Tuning an antibody against a PTS EIIB domain from Neiella

An arginine on a beta strand offers an antibody both a positive charge to pair with and a long stem to lean against. Such a residue lay in the site studied here, on a PTS EIIB type-1 domain-containing protein from Neiella, and the binder was an antibody Fv. All structures and binding outcomes below were computed by a model, and none was measured experimentally.

Target sequence: MNEQDINAMISQLGGKSNINSVMACATNRLRFTLEQDEELDVQALTKLPCVNAVMQPQTKVVHLLLNEDASPWAAKLIAQLDN

Starting heavy and light chains: VH: DVQLQESGPSLVKPSQTLSLTCSVTGDSITSQDWSWIRKFPGNRLEYMGYVAVDGKAAYNPSLKSRISITRDTSKNQYYLDLNSVTTEDTATYYCANFDLEYWGQGTLVTVSA VL: DIVLTQSPATLSVTPGNSVSLSCRASQSVEKLLHWYQQKSHESPRLLIKYASTRVSGIPSRFSGSGSGTDFTLSINSVETEDFGMYFCQQSFLGPYTFGGGTKLEIK

The two are predicted to dock like this:
Amino acid sequence: MNEQDINAMISQLGGKSNINSVMACATNRLRFTLEQDEELDVQALTKLPCVNAVMQPQTKVVHLLLNEDASPWAAKLIAQLDN
Amino acid sequence: DVQLQESGPSLVKPSQTLSLTCSVTGDSITSQDWSWIRKFPGNRLEYMGYVAVDGKAAYNPSLKSRISITRDTSKNQYYLDLNSVTTEDTATYYCANFDLEYWGQGTLVTVSA
Amino acid sequence: DIVLTQSPATLSVTPGNSVSLSCRASQSVEKLLHWYQQKSHESPRLLIKYASTRVSGIPSRFSGSGSGTDFTLSINSVETEDFGMYFCQQSFLGPYTFGGGTKLEIK
Repeated sequence: MNEQDINAMISQLGGKSNINSVMACATNRLRFTLEQDEELDVQALTKLPCVNAVMQPQTKVVHLLLNEDASPWAAKLIAQLDN
Repeated sequence: DVQLQESGPSLVKPSQTLSLTCSVTGDSITSQDWSWIRKFPGNRLEYMGYVAVDGKAAYNPSLKSRISITRDTSKNQYYLDLNSVTTEDTATYYCANFDLEYWGQGTLVTVSA
Repeated sequence: DIVLTQSPATLSVTPGNSVSLSCRASQSVEKLLHWYQQKSHESPRLLIKYASTRVSGIPSRFSGSGSGTDFTLSINSVETEDFGMYFCQQSFLGPYTFGGGTKLEIK
């Protein structure tokens, strides 16, 4: 978990302006709410070392399944998005 | 260990609202997303929807105009309301976590005049 | 919605023999395909998650394989407690959907 991975994740979700919220919604699962689905880069997200899978439970919501605990990721993402 | 238990009536009349409660023990309902699923006669399973960690719900589009999923964090419970039921809503109803790893025991609800 | 088609609908087997159950998706679900067992009067029991990862406590005679649209649950040397219904379920795109099930019964 480093700043480059955080920044890549934000960019591949369509940037700060496309991300309305982020939360951990299970031990290894990040829940993002998005402004637009079209800015989501699923192929690039699945290539991130920390990401095992990407799924969409509903429109404008995406989950990232991580290979590590999601809570530290959620905390750092919230901090970056609030800047 | 997480445990889930459904409760509510076993018989509902057509046009009424089917209301069920899921009681969760062993975890806070604010720590993850929680689901409702039903199984019709003939072994067909249908995912009905979920309530998320932020308290917002999402529903199967086939049910969107009739379904409501809510929670009460002080009771550690979440709820299913299905409006305007018909005999085709007769099914066993299950609550489960979002990953569908922990399931309640299920409750049969019959819709009959 | 993503349709999952399970085959066969019924599979009769003598205990000790091995079987394979098929699940085919109407579009790619990548590896987000899960297998459940359901016996009479019980809730579904998760066996295999993410196509091939056996859940803790599930006997090693159960295994899963596949990705994309074509998935298989294999049971090596079926035991009498294995008879019942088997369902696949996808979690790639909401709403989650289930296959129609395969009934595993004694021959």

Residues are numbered sequentially along each chain, not by an antibody scheme. That arginine was target Arg31, with Arg29 nearby. The same sheet carried Met23, Cys25, Ala53, Met55, His63 and Leu65, beside a loop of Gln56, Pro57 and Gln58. Each variant was built on and compared with the best design so far, called the incumbent.

Heavy Asp54Glu lengthened a CDR-H2 side chain that formed a salt bridge with target Arg31. Predicted binding was reduced. The glutamate kept the bridge and reached target Met23, and heavy Asp33 also paired with Arg31, but heavy Ala52 lost its contact there. The extra length may have unsettled the fit around the arginine.

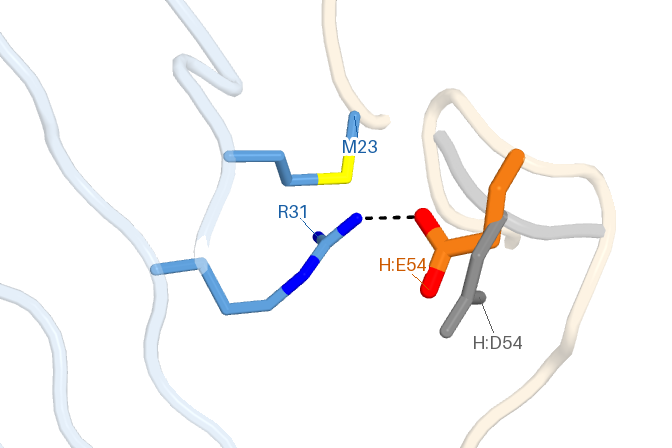
Heavy Asp54Glu near target Met23 and Arg31, with the old side chain gray, the new one orange and target residues blue. Each close-up shows one of several predicted models, with close polar atoms joined by dashes; the text counts only contacts that most of the models share.

In heavy Asp33Glu + heavy Phe98Trp + light Tyr50Asn, the aspartate had only grazed the target, the phenylalanine had rested on target Arg29 and His63, and the tyrosine on Leu65. This was a much poorer predicted binder. Glu33 bridged to target Arg29 and Trp98 added Pro57, but Asn50 made no lasting contact. Losing the light-chain ring may have outweighed those gains.

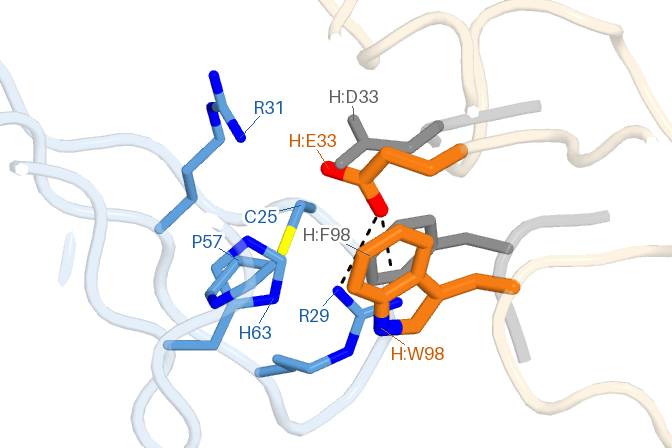
Heavy Phe98Trp and Asp33Glu with target Cys25, Arg29, Arg31, Pro57 and His63.

Light Phe92Tyr added a hydroxyl to a CDR-L3 residue whose backbone hydrogen-bonded to the backbone of target Gln56. Predicted binding was essentially unchanged. The bond persisted, as suits an interaction that does not use the side chain, and the hydroxyl found no partner.

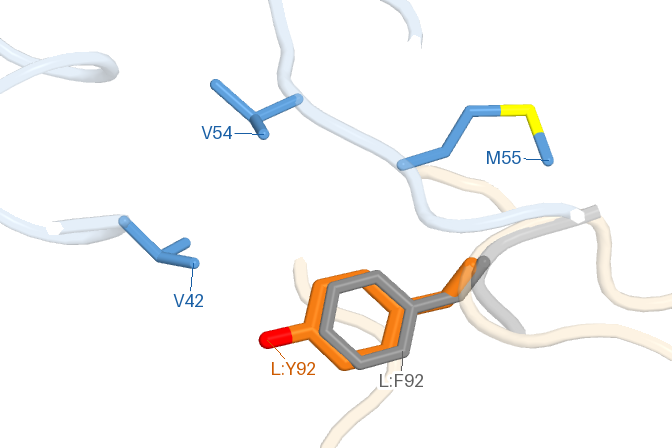
Light Phe92Tyr beside target Val42, Val54 and Met55.

Heavy Ala52Pro + heavy Phe98Asn + light Tyr50Leu altered residues lying against target Arg31, against Arg29 and His63, and against Leu65, respectively. The variant was predicted to bind far more weakly, and the model could not place it reliably. Removing aromatic rings from both chains while constraining CDR-H2 with proline offered several possible causes.

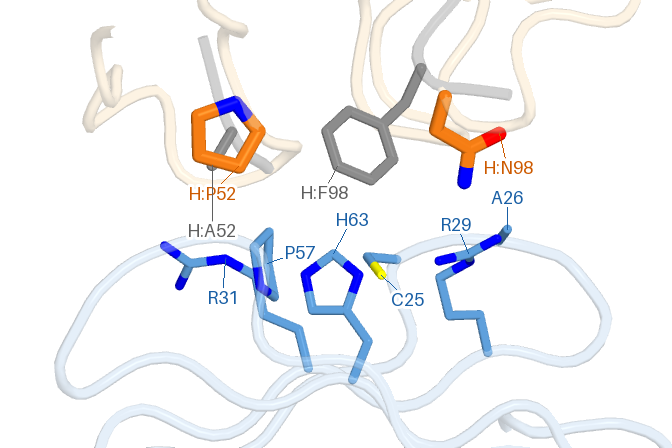
Heavy Phe98Asn and Ala52Pro with target Cys25, Ala26, Arg29, Arg31, Pro57 and His63.

Heavy Phe98Leu + heavy Asp99Ala + light Gly94Asp changed the ring on target Arg29 and His63, the acid paired with Arg29, and a glycine bonded to the Gln56 backbone. Predicted binding fell sharply, with no trustworthy pose. Alanine cannot form a salt bridge, and replacing glycine may also have strained CDR-L3.

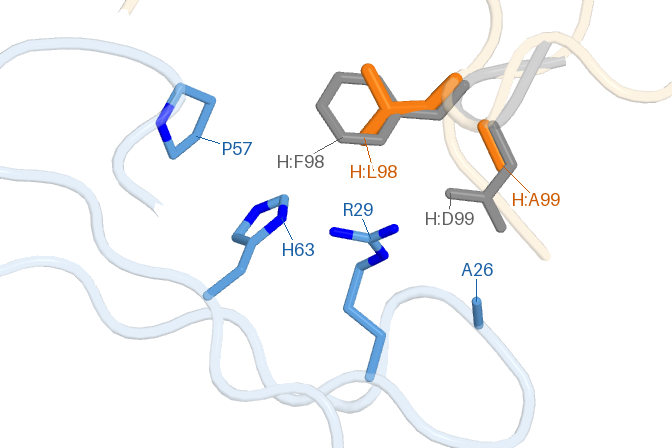
Heavy Phe98Leu and Asp99Ala, laid onto the incumbent's pose, near target Ala26, Arg29, Pro57 and His63.

Heavy Asp33Tyr + heavy Ala58Asn + light Tyr50Ile involved an aspartate skirting target Cys25, Arg31 and His63, an alanine brushing Gln58, and the tyrosine on Leu65. The combination was expected to hurt greatly, and its docking was uncertain. A bulky ring may not have fitted near target Arg31, although the loss of light Tyr50 was just as plausible a cause.

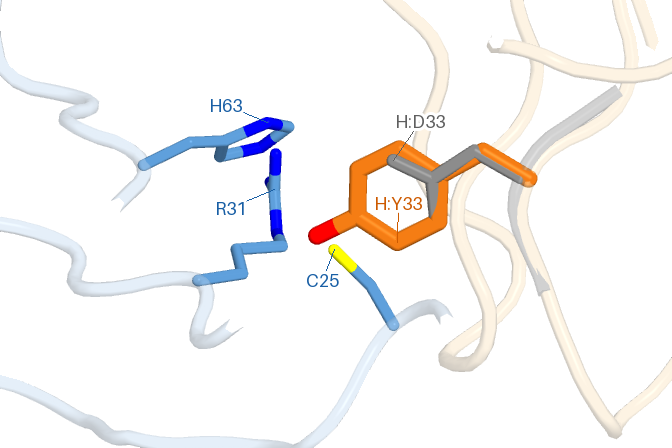
Heavy Asp33Tyr, laid onto the incumbent's pose, near target Cys25, Arg31 and His63.

Before heavy Ala52Val + heavy Val53Ser + light Ser91Phe, the alanine touched target Arg31, the valine covered Met23 and Cys25, and the serine hardly reached Met55. Predicted binding was greatly reduced. Val52 stayed on Arg31 and Phe91 met Met55, but Ser53 only skimmed Met23, and heavy Asp54 lost its salt bridge. A small polar residue was probably a poor match for that sulfur-containing, nonpolar patch.

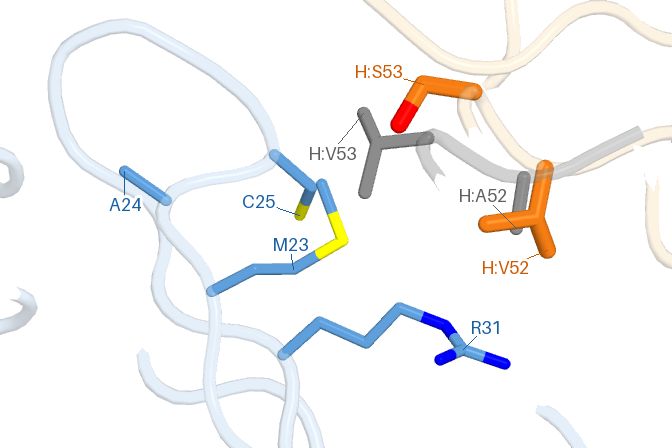
Heavy Val53Ser and Ala52Val with target Met23, Ala24, Cys25 and Arg31.

Heavy Val53Ile + heavy Asp99Glu + light Leu32Val modified the contacts with target Met23 and Cys25, with Arg29, and with Ala53, respectively. Predicted binding was improved, and the variant became the incumbent. Ile53 covered the same patch, Glu99 lay along Arg29 while keeping the salt bridge, and Val32 shifted to Met55. Light Tyr50 gained a hydrogen bond to target Arg29 and contact with Ala53. Keeping each residue's chemistry while adjusting its size seemed to refine the fit, though no single mutation could be credited.

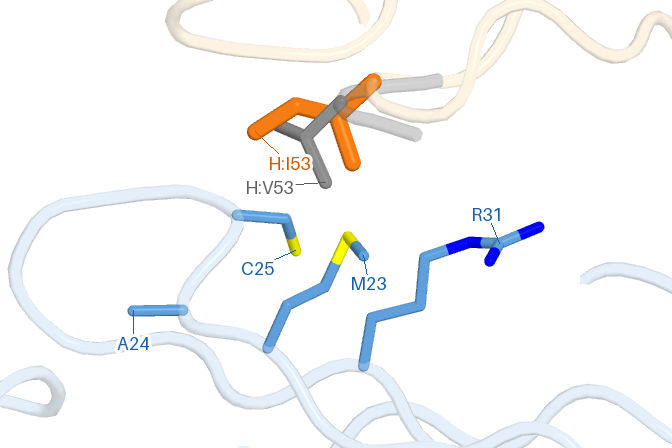
Heavy Val53Ile with target Met23, Ala24, Cys25 and Arg31.

Heavy Glu99Trp replaced the CDR-H3 acid that both lay along target Arg29 and paired with its charge. Alone, it made a far poorer predicted binder. Tryptophan still touched the arginine, but the salt bridge was gone and heavy Ile53 slipped off target Cys25. Surface contact apparently could not substitute for charge pairing here.

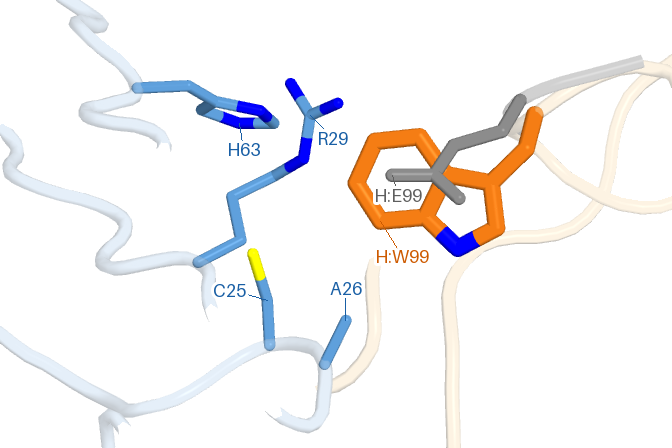
Heavy Glu99Trp among target Cys25, Ala26, Arg29 and His63.

Heavy Tyr50Ser + heavy Glu99Tyr + light Phe92Asn changed a tyrosine that touched target Pro57 and hydrogen-bonded to Gln58, the acid at Arg29, and a backbone partner of Gln56. Predicted binding dropped steeply, and no dependable pose emerged. This fitted a need for the acid at heavy 99, but rings had been lost elsewhere too.

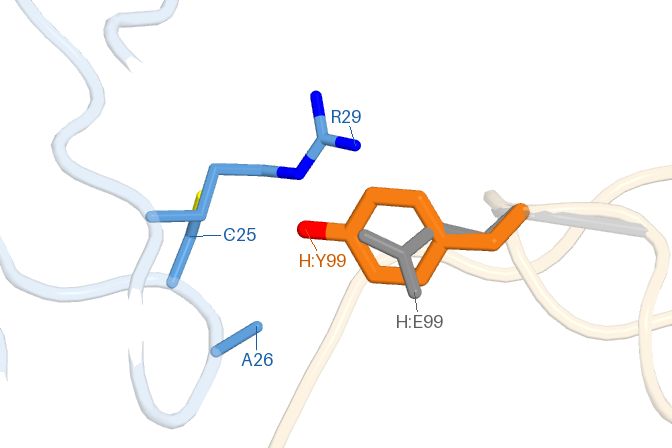
Heavy Glu99Tyr, laid onto the incumbent's pose, near target Cys25, Ala26 and Arg29.

Heavy Tyr50Arg + light Tyr50Asp + light Phe92Leu replaced the tyrosine at target Pro57 and Gln58, the tyrosine spanning Arg29, Ala53 and Leu65, and the phenylalanine bonded to Gln56. The variant was predicted to bind much more weakly and could not be positioned with confidence. Plausibly, the new arginine was unwelcome at an already positive site, and aspartate could not cover a nonpolar surface.

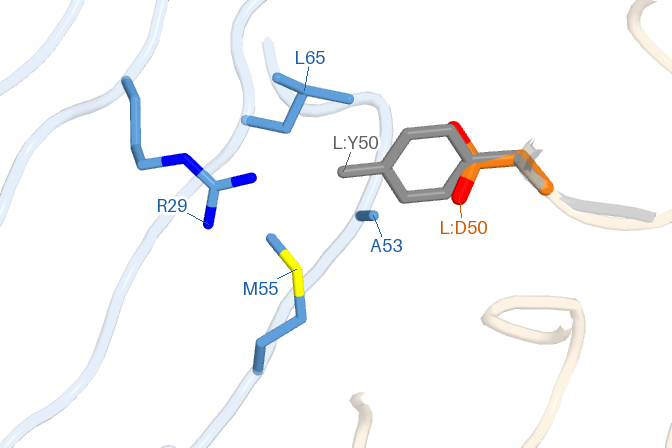
Light Tyr50Asp, laid onto the incumbent's pose, near target Arg29, Ala53, Met55 and Leu65.

Heavy Asp54Ala + heavy Phe98Leu + light Val32Phe acted on the salt bridge to target Arg31, the ring against Pro57 and His63, and the valine on Met55. Predicted binding was strongly reduced, leaving the arrangement of the complex unclear. Beyond the lost charge and heavy-chain ring, phenylalanine may have been too large for the space beside target Met55.

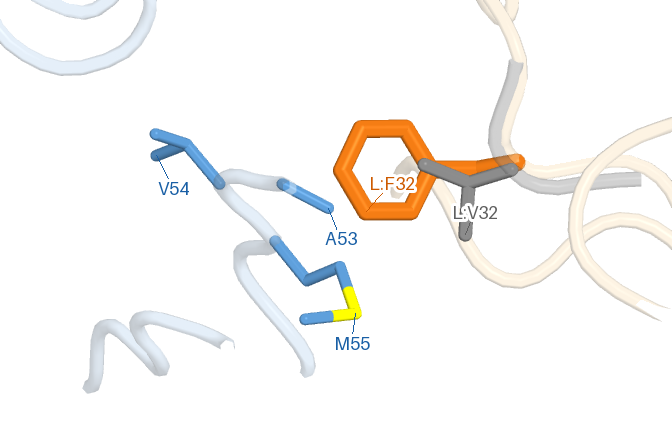
Light Val32Phe, laid onto the incumbent's pose, near target Ala53, Val54 and Met55.

In heavy Asp54Tyr + light Leu93Tyr + light Gly94Glu, the original residues had paired with target Arg31, leaned on Gln56 and bonded to the Gln56 backbone. These mutations were expected to hurt badly, and the model found no convincing placement. Removing the acid, or crowding CDR-L3 with larger side chains, could each have been responsible.

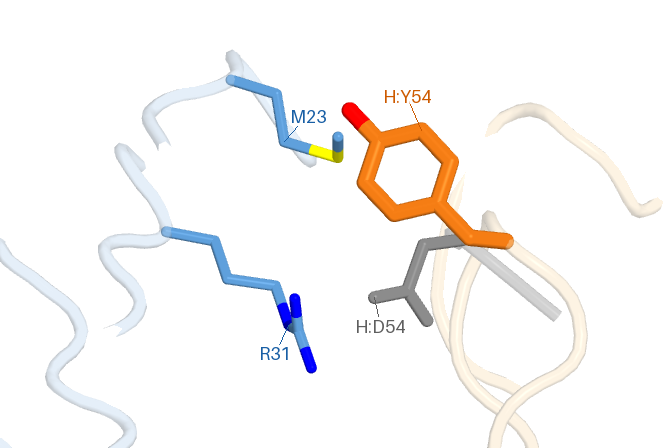
Heavy Asp54Tyr, laid onto the incumbent's pose, near target Met23 and Arg31.

Light Glu30Tyr changed a CDR-L1 residue that made only glancing contact with target Val42 and Thr46. The result was a better predicted binder and the new incumbent. Tyr30 settled against Val42, on a target helix, and light Phe92 now met both Val42 and Val54. Exchanging a charge for a ring probably completed a small hydrophobic cluster, and this gain belonged to a single mutation.

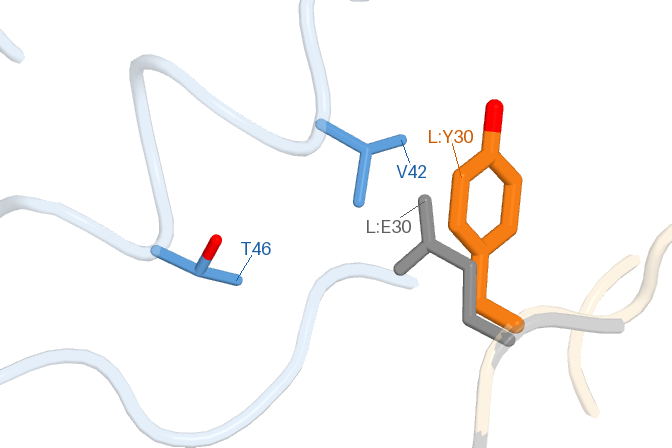
Light Glu30Tyr beside target Val42 and Thr46.

Heavy Asp54Pro + light Val32Ile + light Phe92Leu altered the acid at target Arg31, the valine on Met55, and the ring now against Val42 and Val54. Predicted binding was far weaker. Pro54 touched Met23 without any salt bridge, while Ile32 added Ala53. Leu92 kept the backbone bond to Gln56 but reached neither target valine. The missing charge pair and ring contacts likely outweighed the additions.

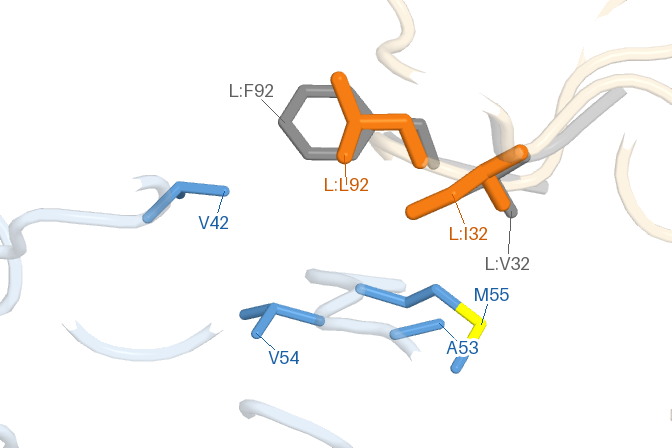
Light Phe92Leu and Val32Ile with target Val42, Ala53, Val54 and Met55.

Heavy Ala52Thr + heavy Asp54Glu + light Lys31Asn changed an alanine now scarcely reaching target Arg31, the acid paired with that arginine, and a lysine with no stable contact. The variant was predicted to bind more tightly and took over as incumbent. Thr52 rested against Arg31, Glu54 kept the bridge, and heavy Asp33 joined in, while light Asn31 hydrogen-bonded to the backbone of target Asn52. Asp54Glu alone had lowered predicted binding in the starting design, so either its new surroundings suited it or the other mutations outweighed its cost.

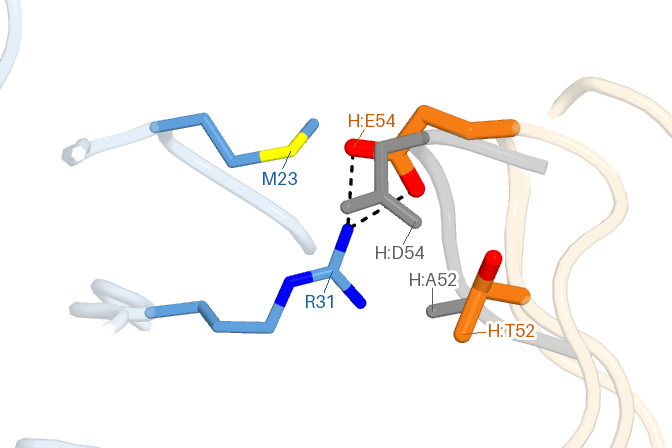
Heavy Asp54Glu and Ala52Thr with target Met23 and Arg31.

Heavy Tyr50Leu + heavy Ala58Gly + heavy Phe98Pro replaced the tyrosine hydrogen-bonded to target Gln58, the alanine at that residue's fringe, and the ring on His63. Predicted binding was reduced by a wide margin. Leu50 and Gly58 only brushed Gln58, and Pro98 held no consistent contact. Losing the hydroxyl and both rings probably loosened the heavy chain's hold.

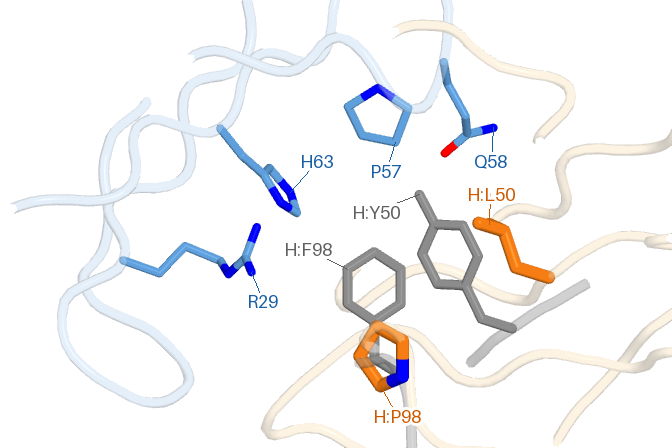
Heavy Tyr50Leu and Phe98Pro with target Arg29, Pro57, Gln58 and His63.

Light Tyr30Trp enlarged the ring lying against target Val42. Predicted binding stayed about the same, so tyrosine was retained. Tryptophan kept Val42 and also reached Gln43, suggesting that either ring covered the useful surface.

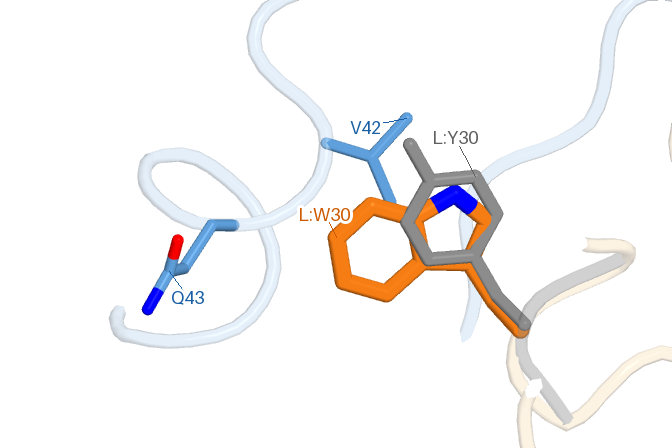
Light Tyr30Trp beside target Val42 and Gln43.

The best design overall carried heavy Ala52Thr + Val53Ile + Asp54Glu + Asp99Glu and light Glu30Tyr + Lys31Asn + Leu32Val. It was a far better predicted binder than the start, with a confidently modelled interface.

Final heavy and light chains: VH: DVQLQESGPSLVKPSQTLSLTCSVTGDSITSQDWSWIRKFPGNRLEYMGYVTIEGKAAYNPSLKSRISITRDTSKNQYYLDLNSVTTEDTATYYCANFELEYWGQGTLVTVSA VL: DIVLTQSPATLSVTPGNSVSLSCRASQSVYNVLHWYQQKSHESPRLLIKYASTRVSGIPSRFSGSGSGTDFTLSINSVETEDFGMYFCQQSFLGPYTFGGGTKLEIK

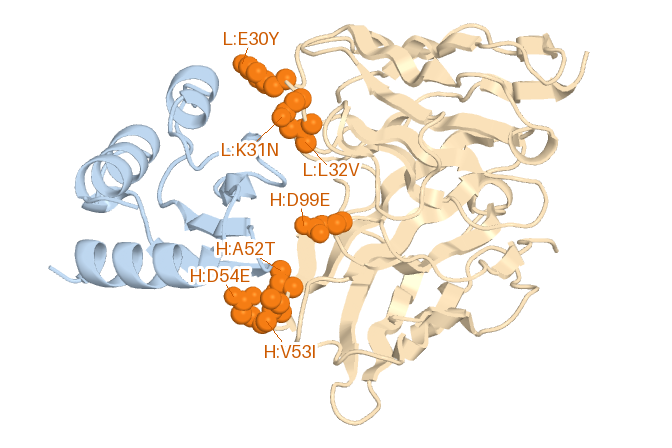
The final complex, with the target pale blue, the binder pale orange and side chains that differ from the start as orange spheres.

For this target, the predictions favored acids facing the arginines: heavy Glu99 at target Arg29, and heavy Asp33 and Glu54 at Arg31, with heavy Thr52 alongside. They favored compact hydrophobic residues on the sheet, heavy Ile53 over target Met23 and Cys25 and light Val32 on Met55. Aromatic rings suited heavy 98 at target His63 and light 30 and 92 around Val42. Tyrosine served at heavy 50, bonding to target Gln58, and at light 50, bonding to Arg29 while covering Ala53, Met55 and Leu65. Backbone bonds from light Phe92 and Gly94 to target Gln56, and the bond from light Asn31 to target Asn52, completed the fit.

The predictions argued against removing the acids at heavy 54 and 99, putting a small polar residue at heavy 53, replacing light Gly94, or giving up the rings at heavy 50 and 98 and light 50 and 92. Most of those warnings came from combined mutations. The firmest lessons, each tested alone, were to keep an acid facing target Arg29 and to offer target Val42 an aromatic ring.